# Edits to an antibody Fv against a nucleotidyl transferase domain protein

The starting design is an antibody Fv modelled against a polymerase nucleotidyl transferase domain-containing protein from the TACK group.

Target sequence: MSSQEIETIAKKLVDKFRLYGIVLFGSRARGDYKPWSDYDLLIVGDFQEPYLKRLDKVFEALKDTSLPVEPHPYTLGEALEMLKKGNPLIVAALSEGIELYITPEFELLKNTYMDLVKRGLKRTKISVIVPSEEQQ

Starting design: VH: EVQLVQSGAEVKKPGSSVKVSCKASGYTFSKYSISWVRQAPGQGLEWMGEILPSLDLTYYAQKFQGRVTITADESTSTAYMELSSLRSEDTAVYYCARHGYFNPGTILYWGQGTLVTVSS VL: NFMLTQPHSVSESPGKTVTISCTRSSGSIGIQQAQWYQQRPGSAPTTVIYRDDERLSGVPDRFSGSIDSSSNSASLTISGLKTEDEADYYCQSAESSKRIVVFGGGTKLTVL

All structures and effects here are computed predictions, untested by experiment. Numbering is sequential along each chain, without an antibody scheme.

Light-chain G30, I31, Q33, R51 and D52 face the target helix bearing E7, K11 and D15. Light-chain S96, S97 and R99 follow the target from Y101 to E105, with heavy-chain Y59 alongside. Heavy-chain K31, Y101 and F102 meet the target loop containing F17 and R18.

## Heavy-chain F to P at position 102

Would this proline disrupt binding to the target? No, it is predicted to enhance binding, and the mutant becomes the current lead.

In CDR-H3, phenylalanine rests only on target F17, whereas proline fits against K16, F17 and R18. That broader fit may outweigh the hydrogen bonds lost elsewhere, to target D15, R18 and D46.

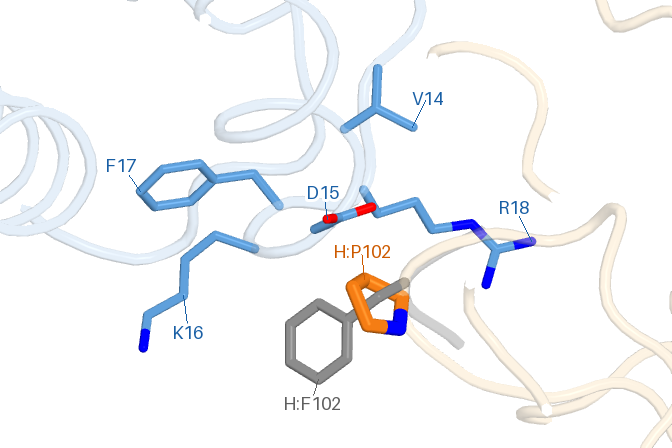
Heavy-chain F to P at position 102 near target K16, F17 and R18, with the old side chain gray, the new one orange and target residues blue. Each close-up shows one of several predicted models, with close polar atoms joined by dashes; the description keeps to bonds found in a majority of the models.

## Heavy-chain P to M at position 102; light-chain S to Q at position 96 and K to L at position 98

Is this mutant worse at binding than the current lead? Yes, it is predicted to be worse, so the lead stands.

Methionine loses proline's contact with target R18. Glutamine stays against target Y101 but lacks serine's hydrogen bond to the I102 backbone. Light-chain position 98 hardly engages either way. Heavy-chain Y101 regains its bond to target D46, apparently too little compensation, though no edit can be blamed individually.

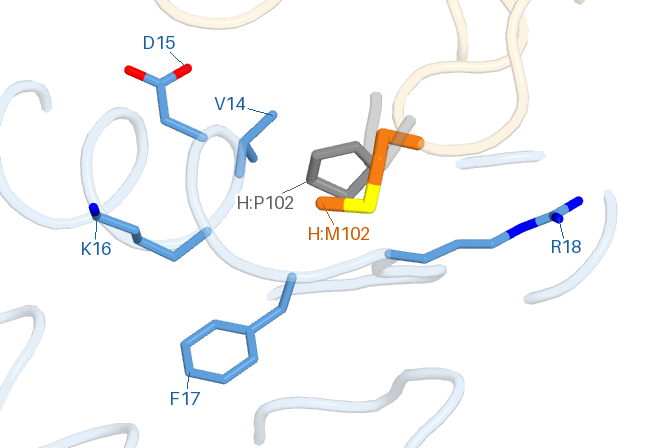
Heavy-chain P to M at position 102 near target K16, F17 and R18.

## Light-chain I to L at position 31

Can this leucine be regarded as beneficial for engaging the target? No, it is modelled as detrimental, and isoleucine stays.

Isoleucine in CDR-L1 lies against target E7, A10, K11 and Y101. Leucine keeps A10 and Y101 but trades E7 and K11 for V14. The side chains are equal in size, so the cost plausibly comes from how leucine settles along the helix in this setting.

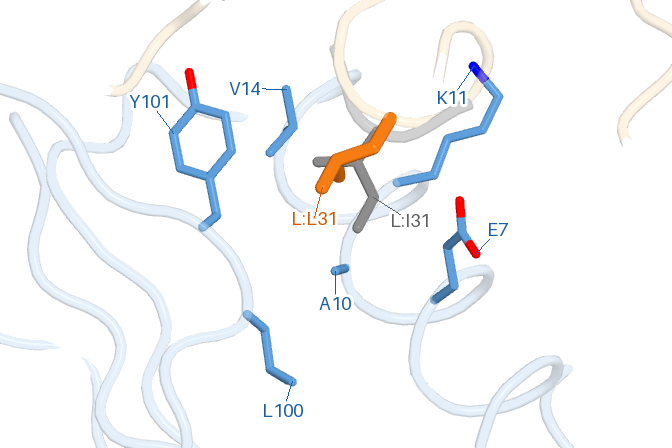
Light-chain I to L at position 31 near target E7, A10, K11, V14 and Y101.

## Light-chain S to T at position 96

Is this threonine favourable or unfavourable for binding? It is predicted to be strongly unfavourable and is dropped.

Serine in CDR-L3 sits against target Y101 and hydrogen-bonds to the I102 backbone. With threonine, the antibody cannot be placed reliably. An extra methyl group so near the main chain may crowd this close approach.

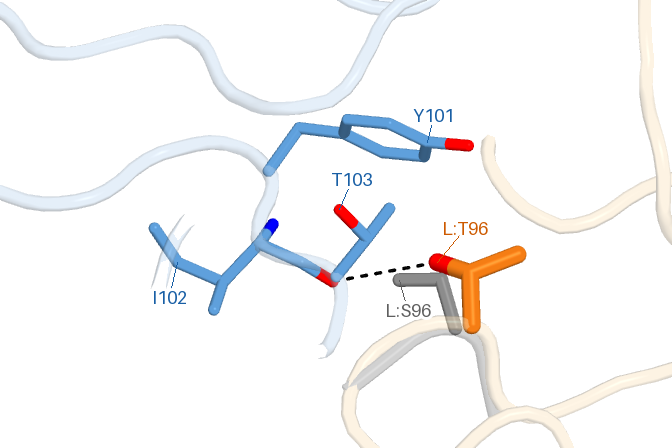
Light-chain S to T at position 96 near target Y101, I102 and T103.

## Light-chain Q to S at position 33, S to T at position 96 and S to I at position 97

What are these edits likely to do to binding? They are expected to diminish it greatly, and none is kept.

In the current lead, light-chain Q33 hydrogen-bonds to target D15, while both serines hold the target's I102 backbone. The mutant has no dependable modelled arrangement. The threonine already does heavy damage alone, leaving the other edits' effects unresolved.

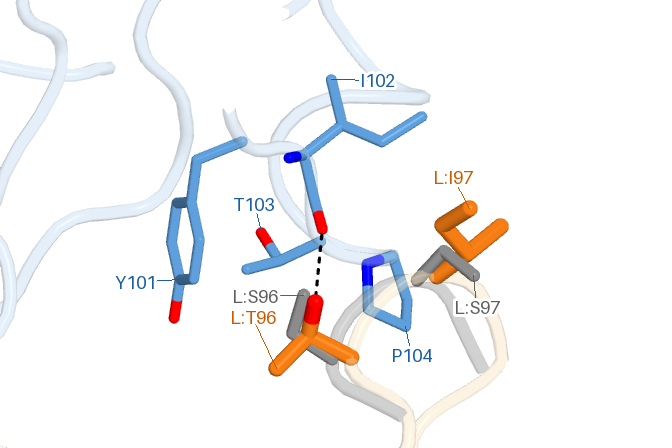
Light-chain S to T at position 96 and S to I at position 97 near target Y101 to P104.

## Light-chain D to G at position 52, S to N at position 97 and R to L at position 99

After these edits, does binding go down? Yes, predicted binding falls sharply, and the current lead is unchanged.

Light-chain D52 forms a salt bridge with target K11, as does light-chain R99 with target E105. Glycine and leucine cannot supply those charges, and asparagine adds bulk beside target I102. Any of these could matter, but the complex is too uncertain to show new contacts.

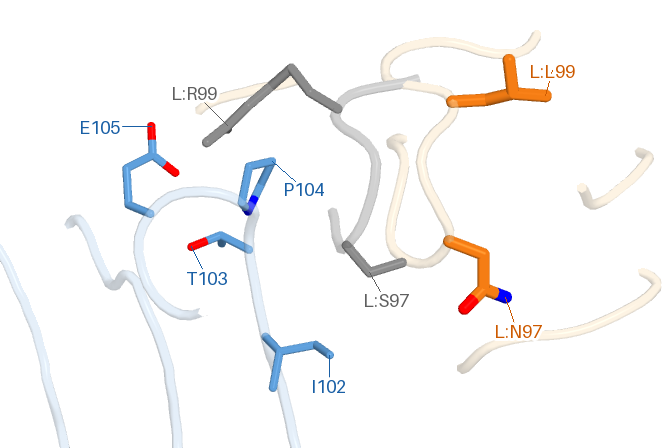
Light-chain S to N at position 97 and R to L at position 99, laid onto the earlier design's pose near target I102 to E105.

## Heavy-chain Y to L at position 101; light-chain I to Y at position 31

Would this pair disrupt binding? Yes, severe disruption is predicted, and both edits are discarded.

The heavy-chain edit removes a ring resting on target R18. The light-chain edit puts a ring where isoleucine nestles between the target's helix and its Y101. No convincing placement emerges, and either lost packing or crowding might be responsible.

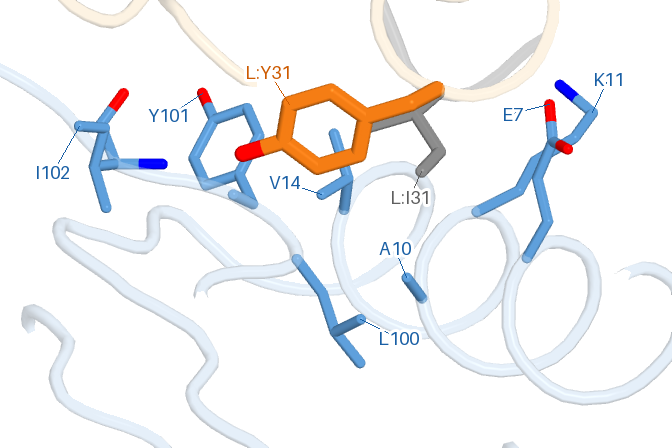
Light-chain I to Y at position 31, laid onto the earlier design's pose near target E7, A10, K11 and Y101.

## Light-chain S to I at position 97

Does this mutant bind worse than the current lead? Yes, it is computed to be far worse, so serine remains.

Serine lies against target I102, and their backbones share a hydrogen bond. Isoleucine has the same backbone groups, yet leaves the binding geometry uncertain. Its bulk may keep the chains from approaching closely enough to pair.

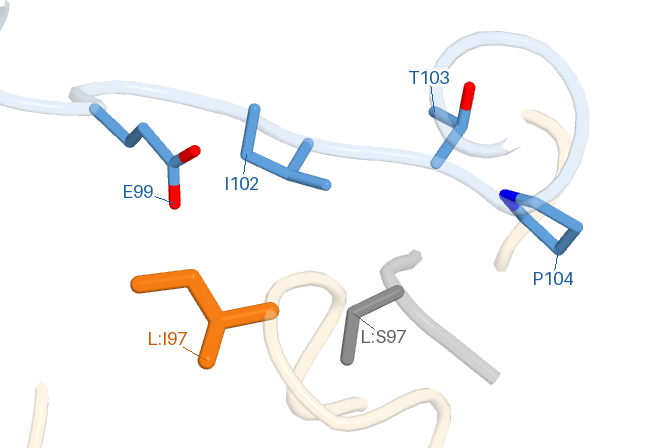
Light-chain S to I at position 97 near target I102, T103 and P104.

## Heavy-chain N to R at position 103

Can this arginine be considered beneficial for binding? Yes, the prediction is a benefit, and it joins the current lead.

Asparagine only grazes target V14 and Y101, whereas arginine's longer side chain lies against V14. Neighbouring heavy-chain P102 gains contact with target D15, and both it and heavy-chain K31 gain backbone hydrogen bonds to target R18. A better-seated heavy chain may offset light-chain I31 losing touch with target A10 and Y101.

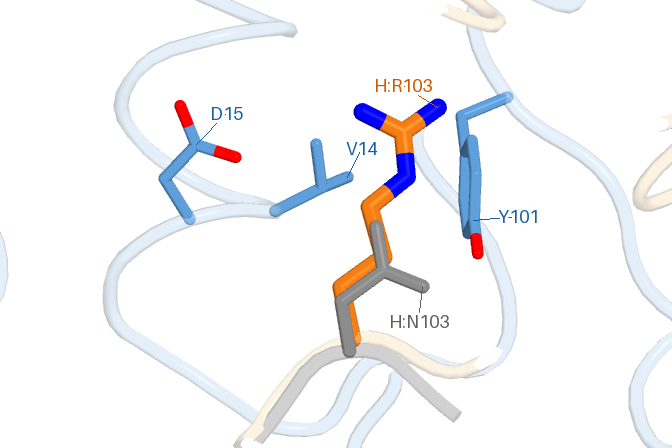
Heavy-chain N to R at position 103 near target V14, D15 and Y101.

## Heavy-chain K to V at position 31 and L to Y at position 52; light-chain S to Y at position 96

Is this combination favourable or unfavourable for binding? It is modelled as highly unfavourable and is not carried forward.

Beforehand, heavy-chain K31 bonds through its backbone to target R18, which heavy-chain L52 merely brushes. Afterwards, no trustworthy interface can be read. Tyrosine at light-chain position 96 is a reasonable suspect, given threonine's effect there, but this mutant does not isolate it.

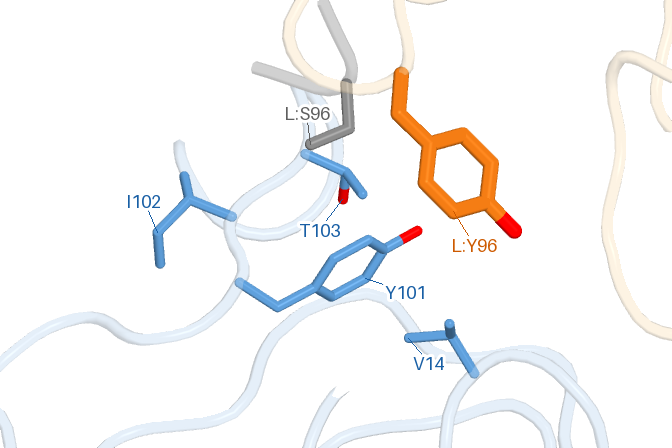
Light-chain S to Y at position 96 near target V14, Y101 and I102.

## Heavy-chain L to Y at position 52; light-chain G to F at position 30

What is this pair likely to do to binding? It is expected to enhance it, and the mutant becomes the current lead.

Both old residues make only glancing contact. Tyrosine now leans on target R18 and hydrogen-bonds to D46. Phenylalanine covers target E7, T8 and K11, and its backbone bonds to K11. Together these gains seem to outweigh contacts that heavy-chain K31, Y59 and Y101 give up, though the credit cannot be divided.

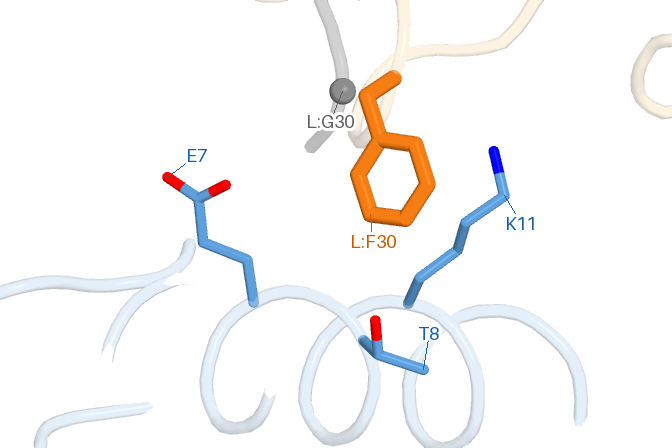
Light-chain G to F at position 30 near target E7, T8 and K11.

## Heavy-chain Y to K at position 59

With lysine here, does binding go down? Yes, modelled binding drops steeply, so tyrosine is retained.

This CDR-H2 tyrosine hydrogen-bonds to target E105 in the current lead. Lysine finds no lasting contact despite its complementary charge, and light-chain R99 slips off target T103. The rigid ring may position a polar group as flexible lysine cannot.

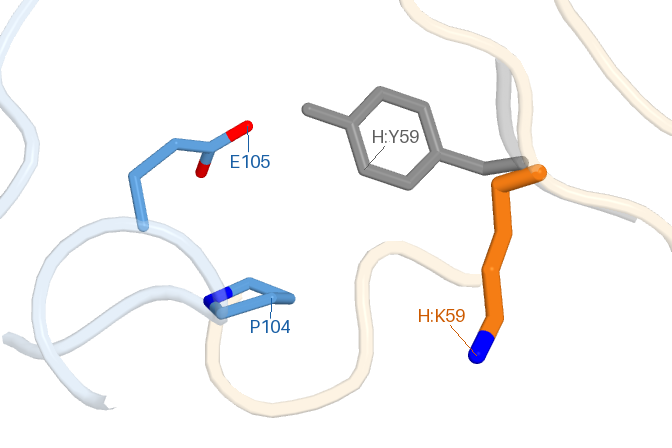
Heavy-chain Y to K at position 59 near target P104 and E105.

## Heavy-chain P to N at position 102

Would this asparagine disrupt binding? Yes, the predicted loss is large, and proline stays.

Proline spans target D15 through R18. Asparagine bonds to the target's D15 backbone but covers only D15 and K16, and heavy-chain R103 loses a salt bridge it now makes with target D15. As with phenylalanine and methionine, R18 goes untouched by this residue, suggesting that proline's compact ring suits the target loop better.

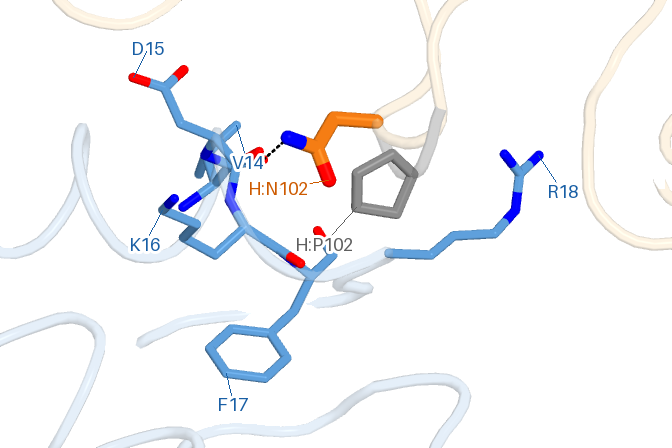
Heavy-chain P to N at position 102 near target D15 to R18.

## Light-chain Q to K at position 33

Is this mutant a worse binder than the current lead? Yes, it is predicted to be much worse and is set aside.

Glutamine touches target K11 and hydrogen-bonds to D15. Lysine could in principle pair with that aspartate, but no reliable complex results. Repulsion from target K11 or heavy-chain R103 is one possible explanation.

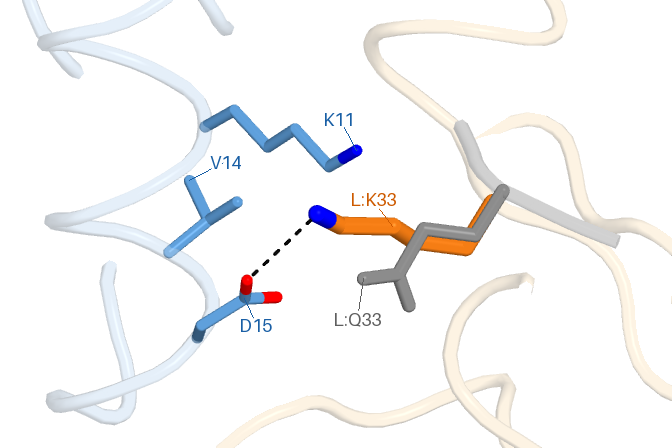
Light-chain Q to K at position 33 near target K11, V14 and D15.

## Heavy-chain S to D at position 33 and Y to L at position 52; light-chain I to L at position 31

Can these edits be regarded as beneficial for engaging the target? Yes, together they are predicted to help, and all are kept.

Aspartate forms a salt bridge with target R18, which serine scarcely reaches. Heavy-chain L52 stays against that arginine but gives up tyrosine's bond to target D46. Light-chain L31 adds target E7 and Y101 to isoleucine's A10 and K11, while light-chain S28 gains a hydrogen bond to target E7. The light-chain leucine thus sits differently than when tried alone, but whether it helps or is carried by the other edits is unresolved.

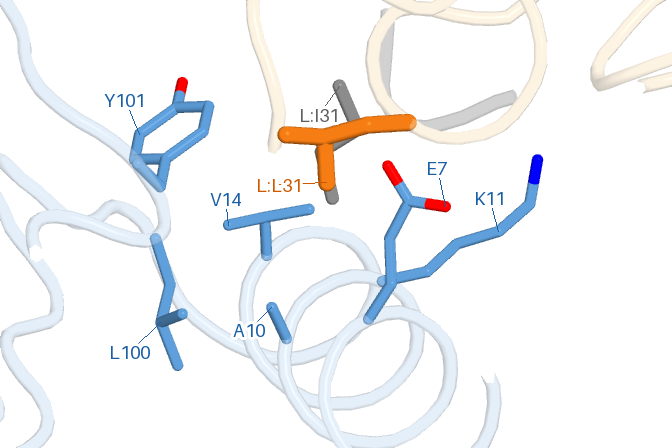
Light-chain I to L at position 31 near target E7, A10, K11 and Y101.

## What this target wants from a binder

This last mutant is the best overall, with a confidently modelled interface and predicted binding far better than the start's.

Final design: VH: EVQLVQSGAEVKKPGSSVKVSCKASGYTFSKYDISWVRQAPGQGLEWMGEILPSLDLTYYAQKFQGRVTITADESTSTAYMELSSLRSEDTAVYYCARHGYPRPGTILYWGQGTLVTVSS VL: NFMLTQPHSVSESPGKTVTISCTRSSGSIFLQQAQWYQQRPGSAPTTVIYRDDERLSGVPDRFSGSIDSSSNSASLTISGLKTEDEADYYCQSAESSKRIVVFGGGTKLTVL

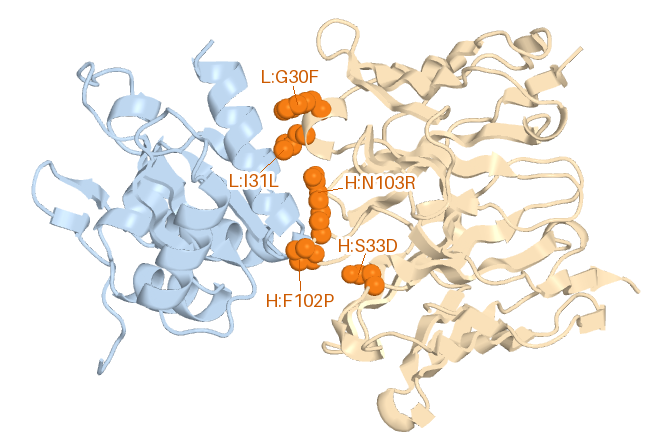
The whole final complex, with the target pale blue, the binder pale orange and side chains that differ from the start as orange spheres.

Around target R18, the predictions favour proline at heavy-chain position 102 and, as part of a combination, acidic heavy-chain D33 with L52 packing nearby. Along the target helix, they favour hydrophobic cover from light-chain F30 and L31, neither shown to help alone, and matched polar partners: light-chain D52 for target K11, and neutral light-chain Q33 and long, basic heavy-chain R103 for target D15.

Beside target I102, they favour small serines at light-chain positions 96 and 97. At target P104 and E105, they favour keeping heavy-chain Y59 and light-chain R99.

They argue against enlarging those serines, replacing the proline, putting lysine at heavy-chain position 59 or light-chain position 33 and, less certainly, removing the light-chain salt bridges.